Q: What surface of the target does this antibody Fv cover?

A: It covers a patch of helices and loops on a bacterial HigA2-like helix-turn-helix domain-containing protein, where basic, acidic and nonpolar side chains lie together. All structures and binding effects here are computed, not measured.

Q: The target sequence is: MKNKLTGSSFDDFLAEENLETEVAAKAAKRTFVHQLEKQIKRKKVKKNAFRKAFHSPTTTNRVFDDHVGVSLQTLSKAASIVDCDIAISLIPRVAKKV

The starting Fv is: VH: EVQLVESGGVLVKPGGSLKLSCAASGFTFSDYDMSWVRQTPEKRLEWVATIRSSGSNTYYTDDVKGRFTVSRDNARNNLFLQMSHLRSEDTGIYYCSRLDPSKGISFWGRGTTLTVSS VL: DIQMTQSPTSLSVSVGETVTITCRISENIDNDLAWYQQKEGKSPQLLVYAASKLADGVPSRFSGSGSGTQYSLKINSLQSEDFGNYYCQHQDFFTFTFGGGTKVEIK

Predicted complex (target, then binder):
């Protein structure tokens, strides 16, 4: 790391880190939604199966929104409706160049 | 009171481009998914596009994929439909519509007329 | 993929008659079906959702029924303000399909 930390430089670092985290979260959710939609189409699952399982049309809509976070319990329940399980892995980051 | 007012419909030649707008008022726009639905001269209704309340996901009927883009500005309560490579089959009245999680399309705008003709 | 066949295409009827409009769908849709009314020169308005639930302000002379692949809208004792076009519609998550429409006109 070559940068000198100042008030504005520290704020820039925090802003960049927050943006990277938001992009990663959205990408993960988008991947889940894409996989879920693929299983729905293959197995001809209807939206009412989700509405019945969640007892909430609003929760059902949130599951299919790339930008809205939901709990792991909710994601697992959605996967179960299409006869799937979820697996989560942590991938170590590669050390950044100095 | 809930209002949806579409604008931008005009006569356009085939191959042309156009952007439709919908101004929303009387409700919290950012809480609702929105759709565009068009009505052909033969009075058939055809769903065109849906955008999620956050703007995150968009959905299109196959006929318009790659030609139409739905977007929204939640700060200004506007829904948009950018259209390109217009065809005569795109002629119709375009309705802005508000979606309810339980009821589906629960409110329709006044419509704006697009004519695609040479 | 989902095909919706609405019948009849048109009806010529008198005030006071009972009208039934049918919507057949190519696959089971688990009651996710709505009915819309469009009067001449107006935008469509929701009448029925979830196959059988009336939207707010809709007169009780309207009723929806059916399940699986076949659904019906019934108008008991049709009134003069009921003339217009009627559409069934299925929602597949965030996408929609409409039936071809039924024109109900005065005899």
């Amino acid at each position: 790391m070559k940068n000198k930390l100042t008030g504005s430089s520290f704020d820039d670092f925090l802003a960049e880190e927050n943006l990277e985290t938001e992009v990663a979260a959205k990408a993960a959710k988008r991947t889940f939604v894409h996989q879920l939609e693929k299983q729905i189409k293959r197995k001809k699952v209807k939206k009412n199966a989700f509405r019945k399982a969640f007892h909430s049309p609003t929760t059902t809509n949130r599951v299919f929104d790339d930008h809205v976070g939901v709990s792991l319990q909710t994601l697992s329940k959605a996967a179960s409706i299409v006869d799937c399980d979820i697996a989560i892995s942590l991938i170590p980051r590669v050390a950044k160049k100095v | 009171e809930v209002q949806l007012v579409e604008s931008g419909g005009v006569l356009v030649k085939p191959g042309g481009s156009l952007k439709l707008s919908c101004a929303a008022s009387g409700f919290t726009f950012s809480d609702y998914d929105m759709s565009w639905v068009r009505q052909t001269p033969e009075k058939r209704l055809e769903w065109v596009a849906t955008i999620r309340s956050s703007g995150s996901n968009t959905y299109y009927t196959d006929d318009v994929k790659g030609r139409f883009t739905v977007s929204r500005d939640n700060a200004r309560n506007n829904l948009f439909l950018q259209m390109s490579h217009l065809r005569s089959e795109d002629t119709g009245i375009y309705y802005c519509s508000r979606l309810d999680p339980s009821k589906g399309i629960s409110f329709w705008g006044r419509g704006t007329t697009l004519t695609v003709s040479s | 993929d989902i095909q919706m066949t609405q019948s009849p295409t048109s009806l010529s009827v008198s005030v006071g008659e009972t009208v039934t409009i049918t919507c057949r769908i190519s696959e089971n849709i688990d009651n996710d079906l709505a009915w819309y009314q469009q009067k001449e020169g107006k935008s469509p308005q929701l009448l029925v959702y979830a196959a059988s639930k009336l939207a707010d302000g809709v007169p009780s002379r309207f009723s929806g029924s059916g399940s699986g692949t076949q659904y019906s809208l019934k108008i008991n004792s049709l009134q003069s303000e009921d003339f217009g076009n009627y559409y069934c519609q299925h929602q597949d998550f965030f996408t929609f399909t409409f039936g071809g429409g039924t024109k109900v006109e005065i005899k």

How are residues identified?

A: HC and LC mark the binder's heavy and light chains. Numbering is sequential along each chain.

Q: Which better describes the HC p.Asn57Ala/LC p.Phe93Asn mutant: stronger than the start, or weaker?

A: Far weaker, by prediction, with no reliable pose. In the start, HC Asn57 in CDR-H2 hydrogen-bonds to target Asp66, and LC Phe93 in CDR-L3 nestles among target Ile40, Lys46, Lys47, Phe50 and Phe64. Alanine's side chain cannot hydrogen-bond, and asparagine probably fills that greasy pocket poorly.

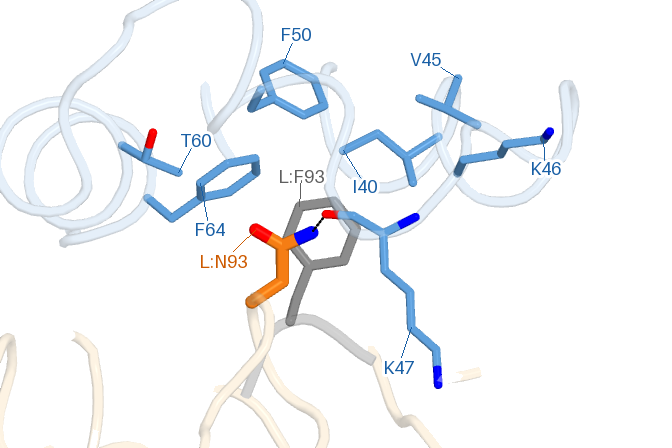
LC p.Phe93Asn near target Ile40, Phe50 and Phe64, with the old side chain gray, the new orange and target residues blue. These views use one predicted model apiece and draw its polar contacts as dashes; some don't hold up in repeat predictions, and the text doesn't count them.

Q: Tell me plainly whether LC p.Lys53Asn/p.Phe94Ser helps or harms binding.

A: Neither, really, in the predictions, so the start stays. LC position 53 in CDR-L2 makes no lasting contact either way. LC Ser94 gives up phenylalanine's packing against target Asn61 and Phe64, and HC Arg52 loses its bonds to their backbones. The contacts don't explain the tie.

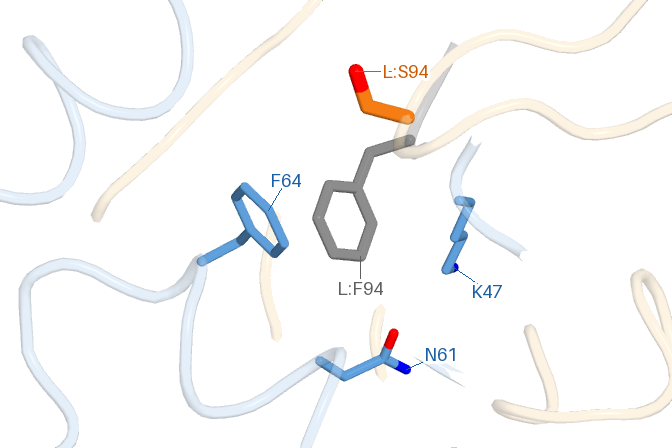
LC p.Phe94Ser beside target Lys47, Asn61 and Phe64.

Q: Evaluate HC p.Ser53Gly/p.Ser102Leu: better binder, worse, or equivalent?

A: Predicted better, and both mutations carry forward. In CDR-H3, HC Ser102 only grazes target Pro57, whereas leucine rests against Pro57 and Arg51 and bonds to Arg51 through its backbone. HC Gly53 brushes target Asp65. HC Arg52 gains a salt bridge to target Glu37, while LC Asp30 loses its bridge to target Lys52. Added packing or a more flexible CDR-H2 could explain the gain.

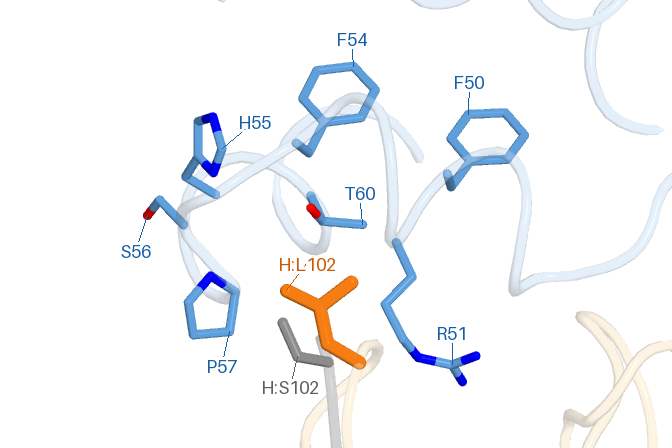
HC p.Ser102Leu near target Arg51 and Pro57, with the old binder laid onto the new pose.

Q: Quick sanity check on HC p.Asp33Ser/LC p.Phe94Tyr: gain, loss, or wash?

A: A large predicted loss, with no dependable pose. HC Asp33 in CDR-H1 sits near target Asp65, so removing its charge might seem helpful. LC Phe94 now lies against target Glu37, Ile40 and Lys41, where an added hydroxyl may not fit. Either mutation could be responsible.

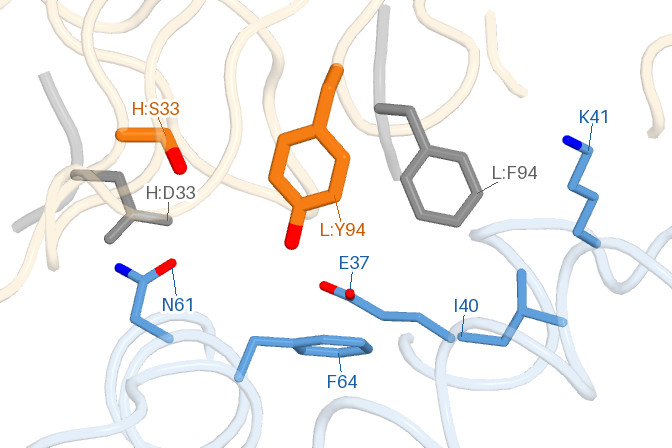
LC p.Phe94Tyr and HC p.Asp33Ser with target Glu37, Ile40 and Phe64.

Q: True or false: HC p.Ser54Asp/LC p.Asp92Phe would outperform the best design so far.

A: False; it is predicted to underperform badly, and its placement is uncertain. HC Ser54 in CDR-H2 hydrogen-bonds to target Asp65, which would probably repel an aspartate. LC Asp92 only skims target Lys47, but phenylalanine adds bulk and removes a complementary charge.

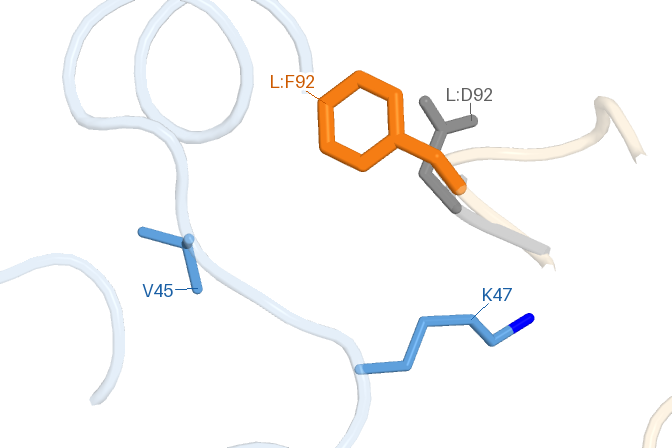
LC p.Asp92Phe near target Val45 and Lys47, laid onto the earlier pose.

Q: What happens to binding with HC p.Tyr59Phe/LC p.Phe93Ile?

A: It is expected to deteriorate sharply, and no convincing pose emerges. HC Tyr59 in CDR-H2 loses the hydroxyl that bonds to target Glu37. Branched isoleucine, though hydrophobic, may fit the pocket less well than the flat ring of LC Phe93.

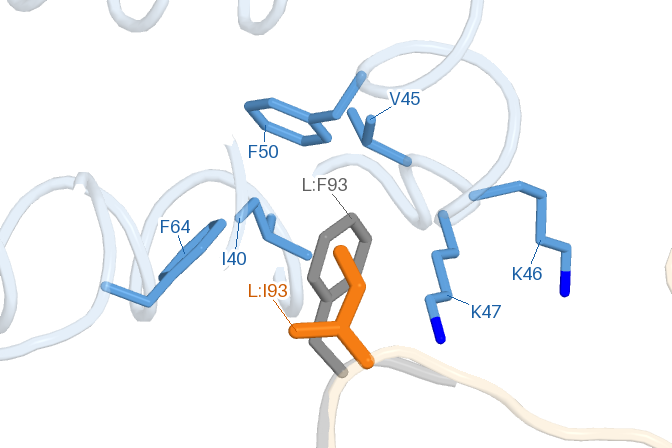
LC p.Phe93Ile among target Ile40, Phe50 and Phe64.

Q: Is HC p.Leu102Gly/LC p.Phe93Tyr stronger or weaker than the best design so far?

A: Neither; predicted binding is about equal, and the mutations are not kept. HC Gly102 loses leucine's contacts and the pose shifts. LC Tyr93 keeps the pocket contacts except target Phe50 and bonds to the backbone of target Lys47, suggesting that another aromatic ring is tolerated.

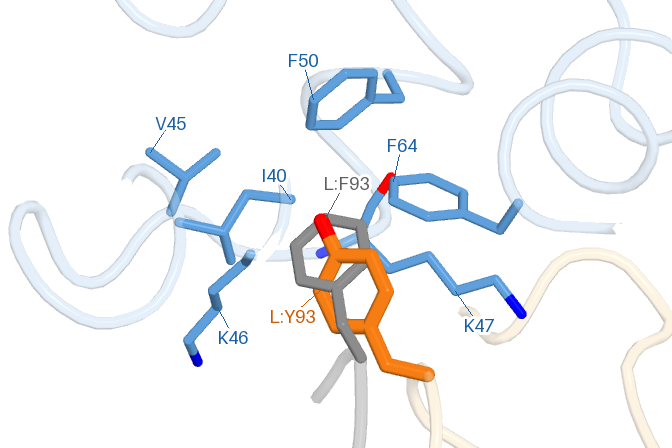
LC p.Phe93Tyr among target Ile40, Lys47 and Phe64.

Q: Does HC p.Asn57Arg/LC p.Gln91Glu help or harm?

A: It helps predicted binding, and both mutations carry forward. Where asparagine bonds to target Asp66, the longer HC Arg57 forms salt bridges with target Glu37 and Asp66 and reaches Val33 and the Arg30 backbone. In CDR-L3, LC Glu91 turns a glancing contact with target Lys47 into a salt bridge. Both plausibly improve charge matching.

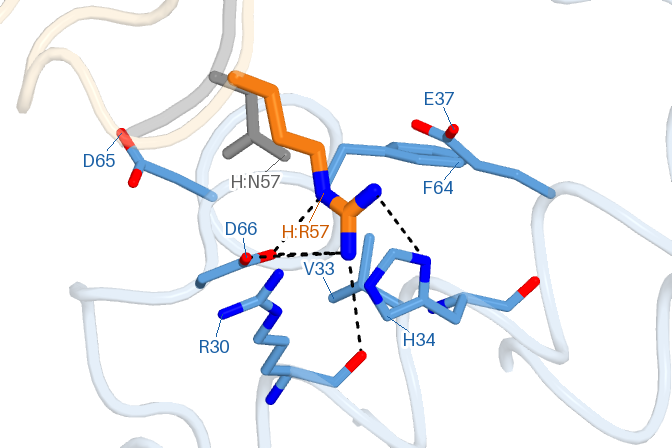
HC p.Asn57Arg with target Arg30, Val33, Glu37 and Asp66.

Q: Evaluate HC p.Ser54Asp/LC p.Phe93Leu: better, worse, or equivalent?

A: Far worse as modelled, without a trustworthy pose. Aspartate again replaces the serine bonded to target Asp65, and leucine removes the ring beside target Phe50 and Phe64. Repulsion and poorer packing may both contribute.

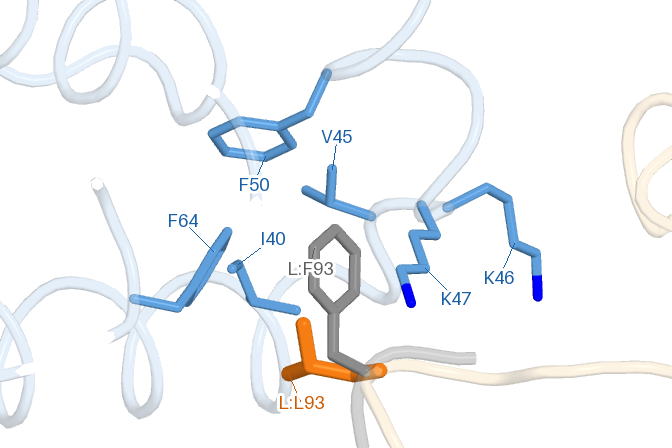
LC p.Phe93Leu near target Phe50 and Phe64, laid onto the earlier pose.

Q: HC p.Tyr59Arg/LC p.Phe93Asp: gain, loss, or wash?

A: A large computed loss, with no settled pose. Arginine replaces a tyrosine that both touches and bonds to target Glu37. LC Asp93 would put a charge into the largely nonpolar pocket, which is probably costly despite the neighboring lysines.

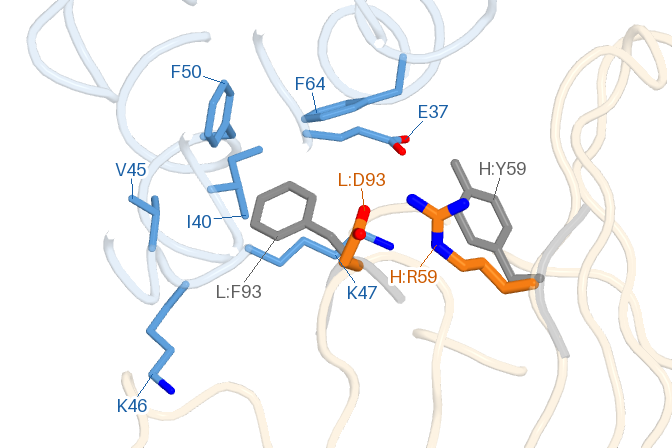
LC p.Phe93Asp and HC p.Tyr59Arg near target Glu37, Phe50 and Phe64, laid onto the earlier pose.

Q: True or false: HC p.Ser54Asp/LC p.Asp92Phe, repeated on the updated design, would outperform it.

A: False; it is again predicted to fall far short, with no reliable pose. HC Ser54 here bonds to target Asp65 and leans on His67, while LC Asp92 still skims target Lys47. The added salt bridges apparently cannot rescue this pair.

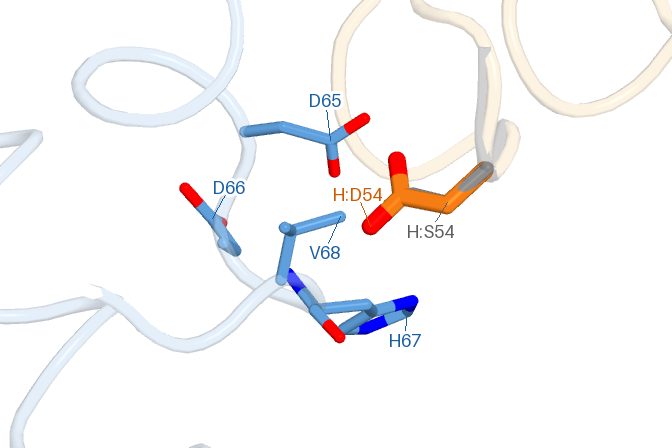
HC p.Ser54Asp near target Asp65, Asp66 and His67, laid onto the earlier pose.

Q: What happens with HC p.Arg57Phe/LC p.Glu91Asp?

A: Modelled binding deteriorates greatly. HC Phe57 lies against target Arg30 and His34, abandoning the bridges to Glu37 and Asp66, and nearby HC serines lose bonds to target Asp65. LC Asp91 still pairs with target Lys47, so disruption at the acidic loop seems the likelier cause.

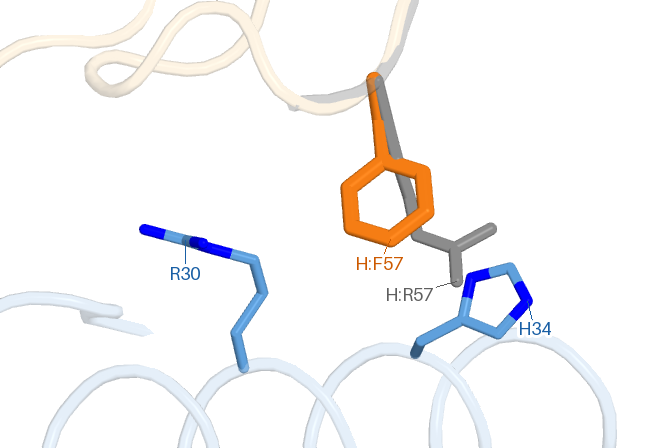
HC p.Arg57Phe near target Arg30 and His34, with the old binder laid onto the new pose.

Q: Which describes HC p.Arg52Ser/p.Tyr59Arg: stronger or weaker?

A: Much weaker, by prediction. HC Arg52 lightly contacts target Glu37, Phe64 and Asp65, while serine reaches only Asp65. HC Arg59 trades tyrosine's hydrogen bond and packing at target Glu37 for a salt bridge. Lost bulk may matter, but the contacts don't readily explain so large a drop.

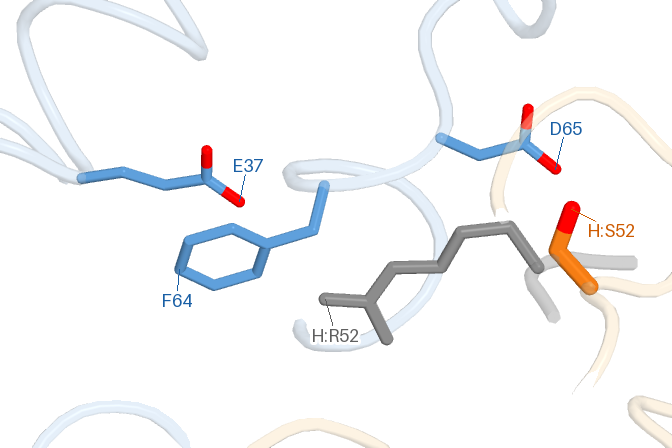
HC p.Arg52Ser beside target Glu37, Phe64 and Asp65.

Q: Plainly, does HC p.Ser56Gly/p.Arg57Asn help or harm?

A: It is predicted to help, and both mutations carry forward. HC Gly56 gives up serine's bonds to target Asp65 and Asp66, and the restored HC Asn57 swaps arginine's salt bridges for bonds to the side chain and backbone of target Asp66. HC Arg52 regains target Asn61, and LC Glu91 adds a bridge to target Arg51. Glycine may let CDR-H2 settle more comfortably.

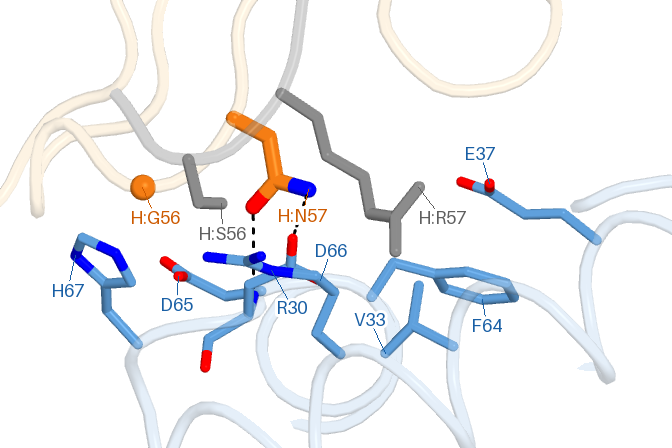
HC p.Ser56Gly/p.Arg57Asn with target Glu37, Asp65, Asp66 and His67.

Q: Evaluate HC p.Tyr59Ser/LC p.Asn31Ser: better, worse, or equivalent?

A: Far worse in the predictions. HC Ser59 loses tyrosine's light contact with target Glu37 and Phe64, and HC Arg52 lets go of target Asn61. LC position 31 in CDR-L1 grazes target Asn48 either way. The tyrosine may brace its neighbors.

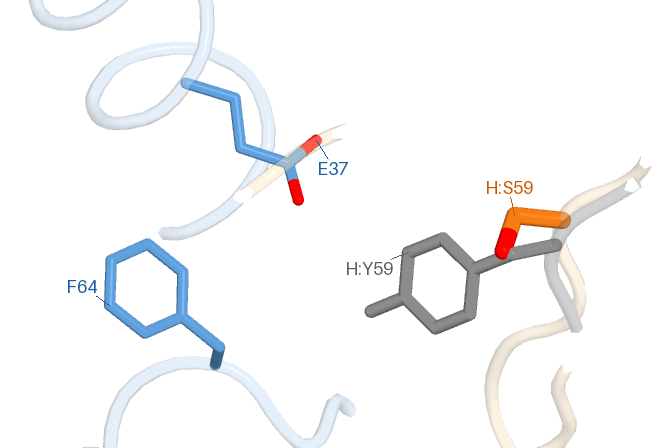
HC p.Tyr59Ser beside target Glu37 and Phe64.

Q: Quick check on LC p.Asp32Ser/p.Glu91Trp: gain, loss, or wash?

A: A large predicted loss. LC Ser32 in CDR-L1 reduces a salt bridge with target Arg51 to a hydrogen bond. LC Trp91 still touches target Lys47 but cannot form glutamate's bridges to Lys47 and Arg51. HC Arg52 also loses its bonds to the target backbone. The basic patch probably needs acidic partners.

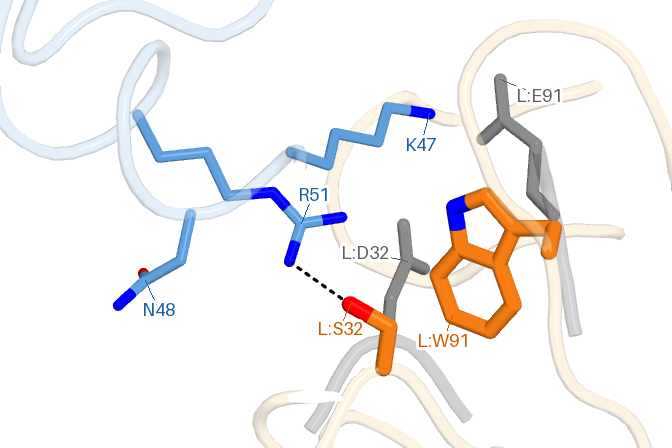
LC p.Asp32Ser/p.Glu91Trp with target Lys47, Asn48 and Arg51.

Q: Which design is best overall?

A: The one carrying HC p.Ser53Gly/p.Ser56Gly/p.Ser102Leu and LC p.Gln91Glu. It is predicted to bind far better than the start, with a confidently modelled interface, though the mutations come in pairs and none earns sole credit.

Its sequence is: VH: EVQLVESGGVLVKPGGSLKLSCAASGFTFSDYDMSWVRQTPEKRLEWVATIRGSGGNTYYTDDVKGRFTVSRDNARNNLFLQMSHLRSEDTGIYYCSRLDPLKGISFWGRGTTLTVSS VL: DIQMTQSPTSLSVSVGETVTITCRISENIDNDLAWYQQKEGKSPQLLVYAASKLADGVPSRFSGSGSGTQYSLKINSLQSEDFGNYYCQHEDFFTFTFGGGTKVEIK

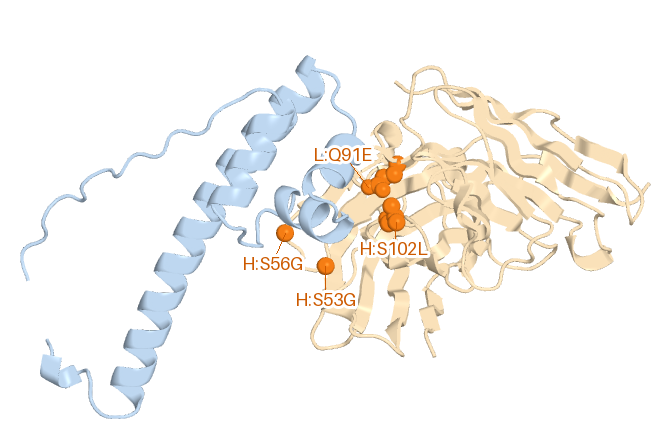
The final complex, with the target pale blue, the binder pale orange and side chains that differ from the start as orange spheres.

Q: What does this target want from a binder?

A: The predictions favor an aromatic ring at LC 93, in the pocket around target Ile40, Phe50 and Phe64. They favor acids at LC 27, 30, 32 and 91, facing target Lys46, Lys47, Arg51 and Lys52. Along target Asn61 to Asp66, they favor hydrogen bonds from HC Arg52, Ser54 and Asn57, with glycines between them and HC Tyr59 alongside. HC Pro101 and Leu102 supply nonpolar contact with target Pro57.

As far as paired mutations can show, the changes to avoid are a nonaromatic LC 93, an acid at HC 54, replacing HC Tyr59, and stripping the charges from LC 32 and 91.